Substitutions in a minibinder against a cupin type-2 domain-containing protein

The target is the cupin type-2 domain-containing protein from Cutaneotrichosporon oleaginosum.

Target sequence: MAVTPSAARYITGHDASGKSVFLYEGAIPTFTAGLDAVTQHGLPWSAADPPDLADNTDTQLTTTTQIHTGAGSTARFLVVPPGNTAVMHRTATLDYIIIQKGEIVLELDDGSERVCREGDLVVQRGTNHAWHNRSDKPCQFYAIILTAPLPKINGKQLEASHA

Starting binder sequence: GGFRSYWELVDIYVHILLLFEQYRKAEGEDREELKERIIDLMQQLDDKEMERLMEVFESNFPDEDDIEMFEELVEARKEQ

Folding the sequences together gives this model.
Amino acid sequence: MAVTPSAARYITGHDASGKSVFLYEGAIPTFTAGLDAVTQHGLPWSAADPPDLADNTDTQLTTTTQIHTGAGSTARFLVVPPGNTAVMHRTATLDYIIIQKGEIVLELDDGSERVCREGDLVVQRGTNHAWHNRSDKPCQFYAIILTAPLPKINGKQLEASHA
Amino acid sequence: GGFRSYWELVDIYVHILLLFEQYRKAEGEDREELKERIIDLMQQLDDKEMERLMEVFESNFPDEDDIEMFEELVEARKEQ
């Protein structure tokens, strides 16, 4: 059964008097933008570190400043289709991932694998990994991505990579 | 080499796709401004990343007219 991705965002902020208000809401658009050319990505919000909570600018709009530089954190929504081409990769980030729907296999570079199921929490700590959707349904998950330096382990500086 | 972060590349691609969605509907000065912004983002990509962008683009905009329009932007990138 095909699953149409459907998620909404609710972004709060402050009006001129300092009252808490809803600023932006609605469906999160997705684009096929992964390096595998099949994984869909939505980016409903990003923030600097530290965030400026008085800045009501919508960071999802297409006319915003480039969001790939200086970003402290991002809220992302991903849809990985069945039979994806897994790409082993490492990013200089701390990732909090919640499996929203479906399931997906997480592979680490020691060869170990774990099936992550709906409702599970995954915390990626700059680890080299690949995602495999070996099920017959799309896997949908949120990823809260925080910029972080990669560690030096046993004298070796670990590097960001992708195949 | 110059290794680009996975997330940085995804974000550049998404930004280009979102600008193109506006570009295809735009006219006059607004259209020229969007063209410049798309090309500026494309200038940040190397040849391999540009090849991947074409695959990503076609997944999002499979219509032949959109592909032709986007290819004109790619040609304009080369002229700068």
């Amino acid at each position: 059964m095909a699953v149409t991705p459907s998620a909404a965002r609710y972004i709060t902020g402050h009006d001129a008097s300092g009252k808490s208000v809803f600023l932006y809401e609605g469906a999160i658009p997705t684009f096929t933008a992964g390096l595998d050319a099949v994984t869909q990505h939505g980016l409903p919000w990003s923030a600097a570190d530290p965030p400026d909570l008085a800045d009501n600018t919508d960071t999802q709009l297409t006319t915003t400043t480039q969001i790939h530089t200086g970003a402290g954190s991002t809220a992302r929504f991903l849809v990985v289709p069945p039979g994806n081409t897994a790409v082993m990769h490492r990013t200089a980030t701390l990732d909090y991932i919640i499996i929203q729907k479906g399931e997906i296999v997480l592979e680490l570079d020691d060869g170990s694998e774990r099936v992550c199921r709906e409702g599970d929490l995954v915390v990626q700590r700059g680890t080299n990994h690949a995602w495999h959707n070996r099920s017959d349904k799309p896997c949908q998950f949120y990823a809260i991505i925080l910029t972080a330096p990669l560690p030096k382990i046993n004298g070796k500086q670990l590097e960001a990579s992708h195949a | 080499g110059g290794f680009r972060s996975y997330w940085e590349l995804v974000d550049i691609y998404v930004h280009i796709l979102l600008l193109f969605e506006q570009y295809r509907k735009a006219e006059g000065e607004d259209r020229e401004e969007l063209k410049e912004r798309i090309i500026d983002l494309m200038q940040q990509l190397d040849d391999k990343e540009m090849e991947r962008l074409m695959e990503v683009f076609e997944s999002n905009f499979p219509d032949e007219d959109d592909i032709e329009m986007f290819e004109e932007l790619v040609e304009a990138r080369k002229e700068q």

All structures and outcomes described here are computational predictions, not measurements.

The first variant carries His15Arg in binder helix 1, and predicted affinity increases relative to the starting design. The histidine only grazes target Thr62 and Thr64 to Gln66. The arginine hydrogen-bonds to the backbone of target Thr62 and Thr65 and lies against Thr62, Thr63 and Ile67. Its greater reach probably brings hydrogen-bond donors within range of this loop's carbonyls. This variant becomes the parent, the design on which further substitutions are made.

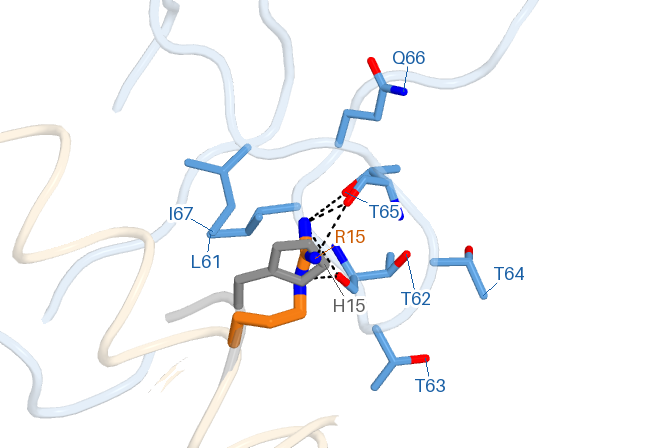
His15Arg beside target Leu61 to Ile67, with the old side chain in gray, the new one in orange and target residues in blue. Each close-up shows one of several predicted models, with close polar atoms joined by dashes; the text goes by what most predictions agree on, which may be fewer bonds.

In the Val10Ser variant, also in helix 1, predicted binding is diminished. Valine rests against target Ala33 and His41, whereas serine hydrogen-bonds to the Ala33 backbone and to His41. These bonds apparently do not repay the lost nonpolar packing and the cost of taking a hydroxyl out of water. Binder Val10 is retained.

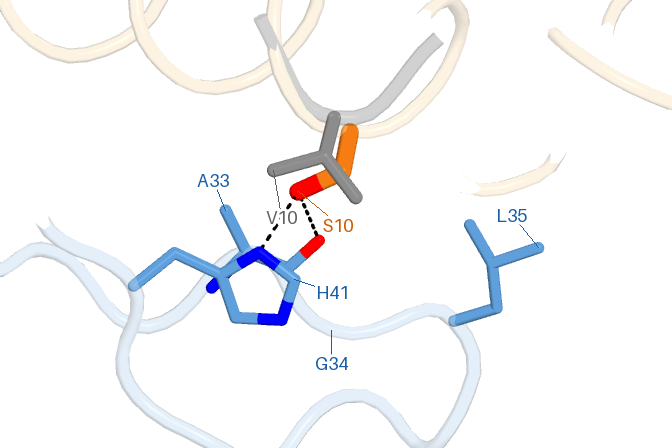
Val10Ser with target Ala33, Gly34, Leu35 and His41.

With Arg52Leu in helix 3, modelled binding suffers. Both side chains contact target Leu35, but leucine cannot form the arginine's hydrogen bond to the backbone of target Ala163. That loss may account for the decline, which occurs despite new hydrogen bonds from binder Tyr6 to target His41 and from binder Gln22 to target Thr63. The parent is unchanged.

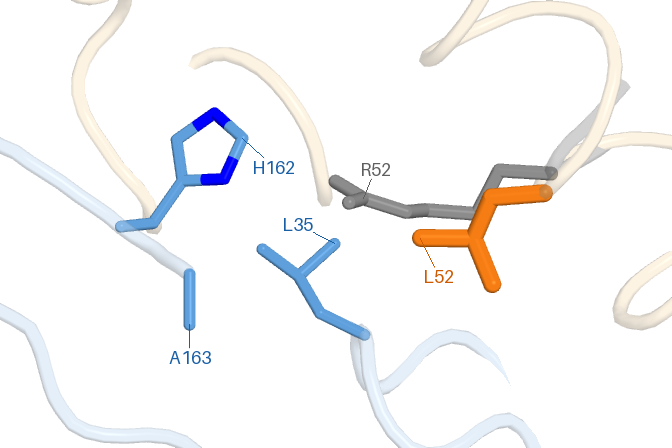
Arg52Leu with target Leu35, His162 and Ala163.

The expected effect of Tyr6Phe in helix 1 is much weaker binding. Tyrosine lies against target Leu35 and His41, while phenylalanine keeps Leu35 but exchanges His41 for His89 and Thr91. Binder Tyr13 also loses contact with Leu35. The hydroxyl may help position the ring, although it makes no steady hydrogen bond to the target in the parent. Tyr6 stays.

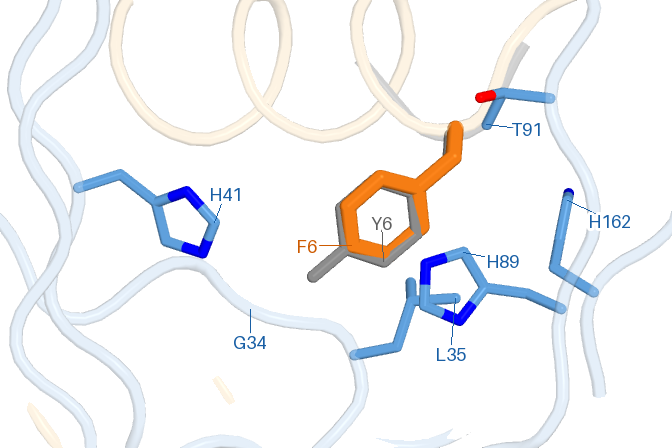
Tyr6Phe with nearby target residues, including Leu35, His41, His89 and Thr91.

Following Arg37His in helix 2, predicted affinity is maintained at about the parent's level. The arginine hydrogen-bonds to the backbone of target Thr63, and the histidine makes no persistent contact with the target. That bond therefore seems dispensable in this parent. The substitution is not carried forward.

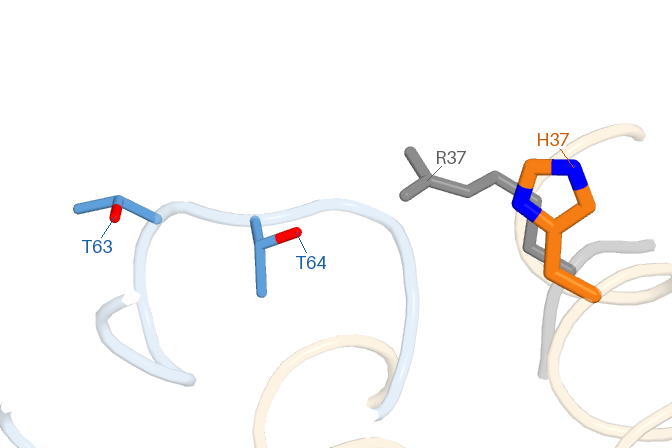
Arg37His with target Thr63 and Thr64.

In the variant combining Glu8Tyr in helix 1 with Arg52Gln in helix 3, computed binding is roughly preserved. The tyrosine keeps the glutamate's contact with target Thr69 and adds Ile67. The glutamine stays against target Leu35 but, like leucine before it, lacks the bond to the Ala163 backbone. A gain at one site could be offsetting a loss at the other, but neither substitution is tested alone. The parent is kept.

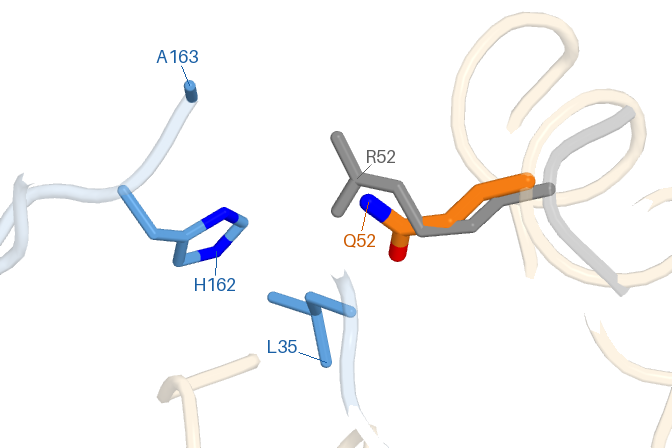
Arg52Gln with target Leu35, His162 and Ala163.

With Trp7Leu in helix 1, predicted binding suffers. The indole spans target Arg76, Leu78, Thr91 and Ile145, and the smaller leucine no longer reaches Leu78. Binder Arg15 also loses its hydrogen bond to the backbone of target Thr62. A broad aromatic ring appears to fill this site better, and Trp7 is retained.

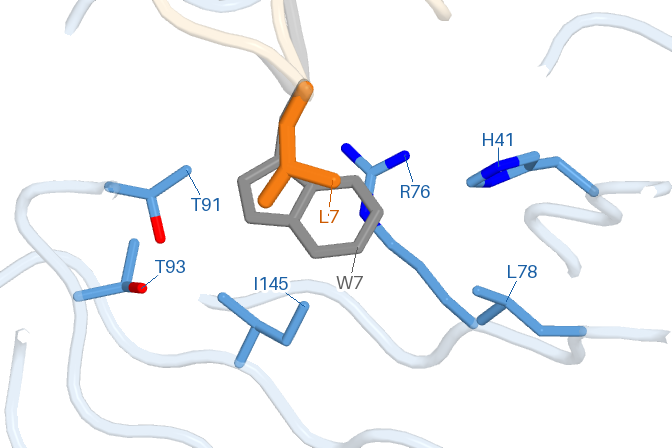
Trp7Leu with surrounding target residues, including Arg76, Leu78, Thr91 and Ile145.

The predicted effect of Tyr13Ile together with Gln22Asn, both in helix 1, is much weaker binding. The tyrosine rests on target Leu35 and the glutamine brushes target Thr63, whereas neither shorter replacement holds a contact. Binder Arg52 also shifts its backbone hydrogen bond from target Ala163 to Leu35, and binder Asn60 no longer packs against target Thr32. Reduced reach is a plausible cause, but the two effects cannot be separated. Both substitutions are dropped.

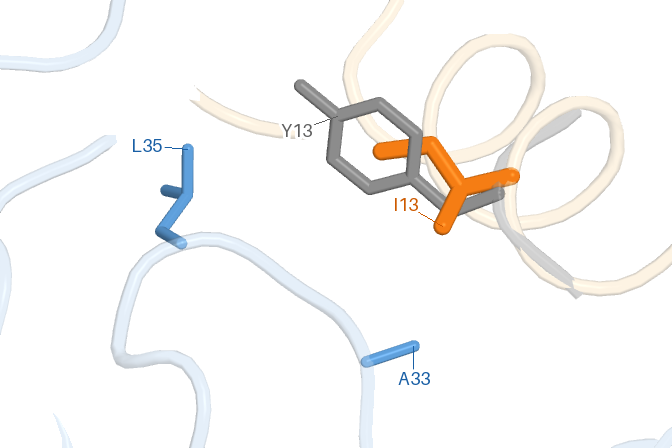
Tyr13Ile with target Ala33 and Leu35.

Following Ser59Ile in helix 3, modelled affinity decreases relative to the parent. The serine's hydrogen bond to the backbone of target Ala37 gives way to packing against Thr32 and Ala37, while binder Leu9 and Tyr13 both lose contact with target Leu35. The bulky, β-branched side chain may disturb how this target loop sits on the binder. The variant is set aside.

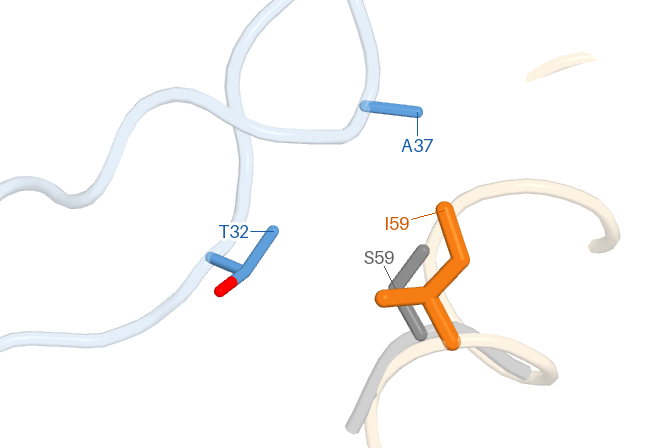
Ser59Ile with target Thr32 and Ala37.

In the Val56Leu variant, also in helix 3, predicted binding is enhanced. Valine contacts target Ala37, whereas leucine reaches Thr32 and Ala33. Contacts along helix 1 also shift: binder Asp11, Leu17 and Leu18 gain target Leu43, Phe31 and Pro29, respectively, while Asp11 leaves target Leu61 and binder Val14 leaves Phe31 and Leu61. The longer nonpolar side chain may seat the binder better along the target's Pro29 to Ala33 stretch. This variant, carrying His15Arg and Val56Leu, becomes the parent.

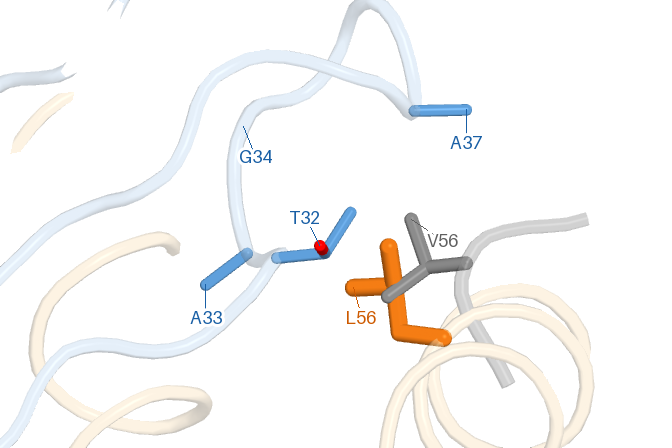
Val56Leu with target Thr32, Ala33, Gly34 and Ala37.

With Arg15Gln in helix 1 and Asn60Arg in helix 3, computed binding suffers greatly. In this parent, Arg15 hydrogen-bonds to the backbone of target Thr59 and Gln60. Glutamine instead bonds to the Thr65 backbone and lies against Leu61 and Ile67. At binder position 60, arginine keeps the contact with target Phe31 but loses the asparagine's packing and backbone hydrogen bond at Thr32. Either change in backbone recognition could be responsible, and neither substitution is kept.

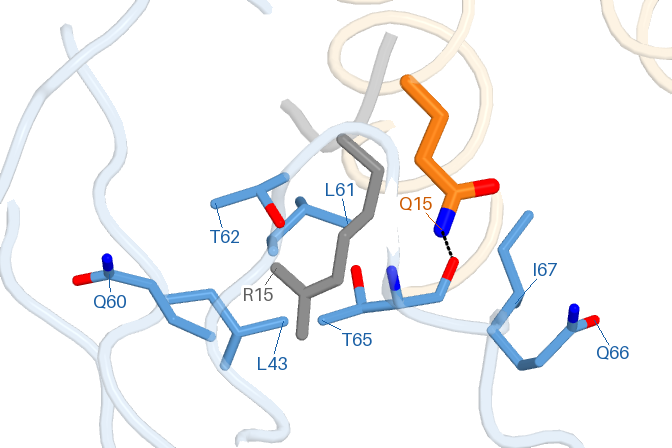
Arg15Gln with nearby target residues, including Gln60, Leu61, Thr65 and Ile67.

The expected effect of Val14Thr in helix 1 is weaker binding. Valine contacts target His41, while threonine contacts Leu61 instead, and binder Leu18 loses target Pro29 and Gln60. Because the two side chains have nearly the same shape, the added polarity is a likely cause. Val14 is retained.

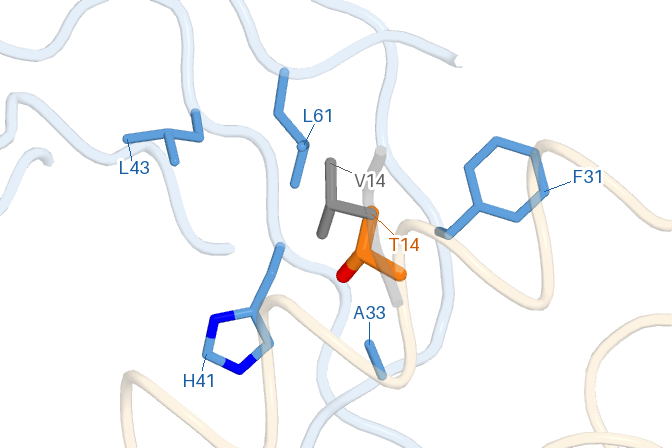
Val14Thr with target Phe31, Ala33, His41, Leu43 and Leu61.

Following Arg37Gln in helix 2, predicted affinity decreases sharply. The arginine here lies against target Thr63, which the glutamine only skims. Binder Asp11 also loses target Leu43, and binder Leu18 loses target Pro29 and Gln60. Since histidine is tolerated in the earlier parent without any lasting contact, the local loss hardly explains so large a decline, which may reflect a shift in how this parent docks. Arg37 stays.

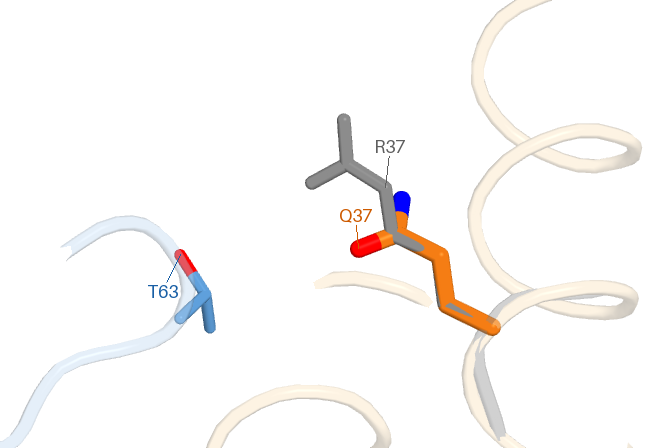
Arg37Gln with target Thr63, the old binder superimposed on the new pose.

In the Leu19Asn variant, in helix 1, modelled binding is greatly diminished. Leucine makes only marginal contact with target Leu61, and asparagine settles against Thr63. The same contacts of binder Asp11 and Leu18 are lost as in the preceding variant. The local contacts do not explain the size of the effect, though asparagine's low helix propensity may contribute. The parent is unchanged.

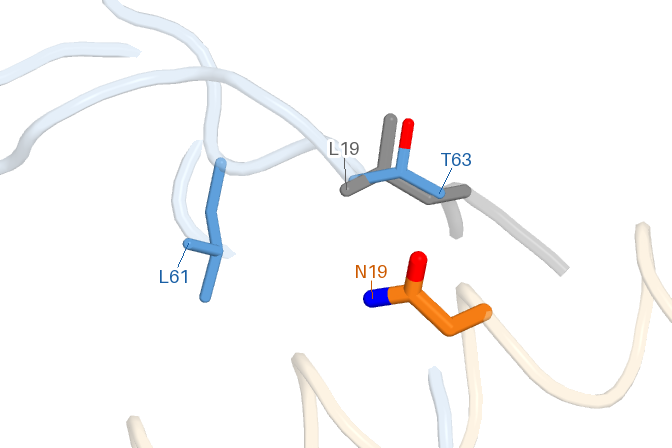
Leu19Asn with target Leu61 and Thr63.

With Arg24Glu in helix 1 and Ser59Lys in helix 3, predicted binding improves. Neither residue at binder position 24 has a stable target contact. The serine rests against target Thr32, whereas the lysine only grazes Thr32 and Ala37. Elsewhere, binder Phe3 gains target Ala160 and binder Leu19 closes onto target Leu61. Contacts at the substituted sites do not explain the gain, which may be indirect or electrostatic and cannot be assigned to either substitution. Both are carried forward.

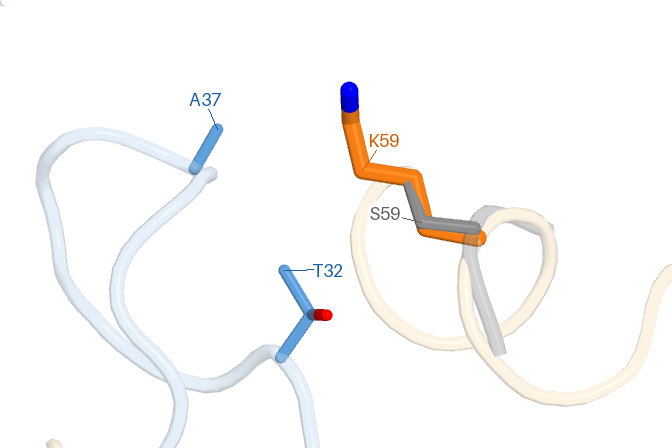
Ser59Lys with target Thr32 and Ala37.

The best design overall combines His15Arg, Arg24Glu, Val56Leu and Ser59Lys. It is predicted to bind far better than the starting design, and its interface is modelled with confidence.

Final binder sequence: GGFRSYWELVDIYVRILLLFEQYEKAEGEDREELKERIIDLMQQLDDKEMERLMELFEKNFPDEDDIEMFEELVEARKEQ

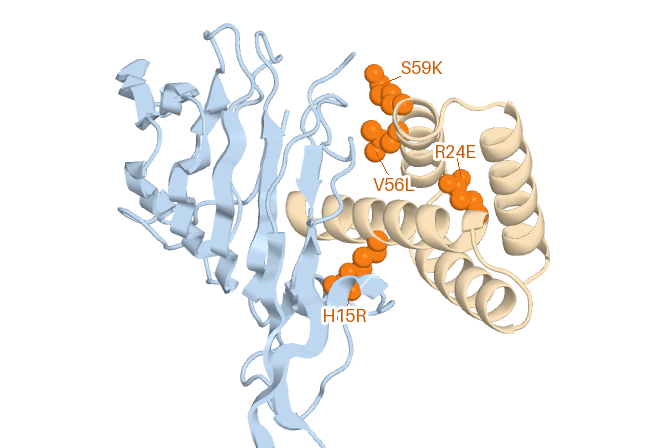
The final complex, with the target in pale blue, the binder in pale orange and side chains that differ from the start as orange spheres.

The predictions favor a binder whose helix 1 presents aromatic and nonpolar side chains: Tyr6 against target Leu35, Trp7 across target Arg76, Thr91 and Ile145, and Val10 and Val14 beside target His41. They also favor a long hydrogen-bond donor, Arg15, for the target backbone around Thr62, and leucine over valine at binder position 56, near target Ala33. The final model further includes a salt bridge from binder Asp11 to target Arg76, binder Leu17 and Leu18 against target Phe31, and a hydrogen bond from binder Asn60 to the target Thr32 backbone, although none of these is tested in isolation.

The predictions disfavor small polar replacements at binder positions 10, 14 and 19, removal of the Tyr6 hydroxyl, leucine at 7 or 52, glutamine at 37 and isoleucine at 59, as well as the pairs Tyr13Ile with Gln22Asn and Arg15Gln with Asn60Arg. They suggest judging a new contact by the packing and hydrogen bonds it displaces across the whole interface.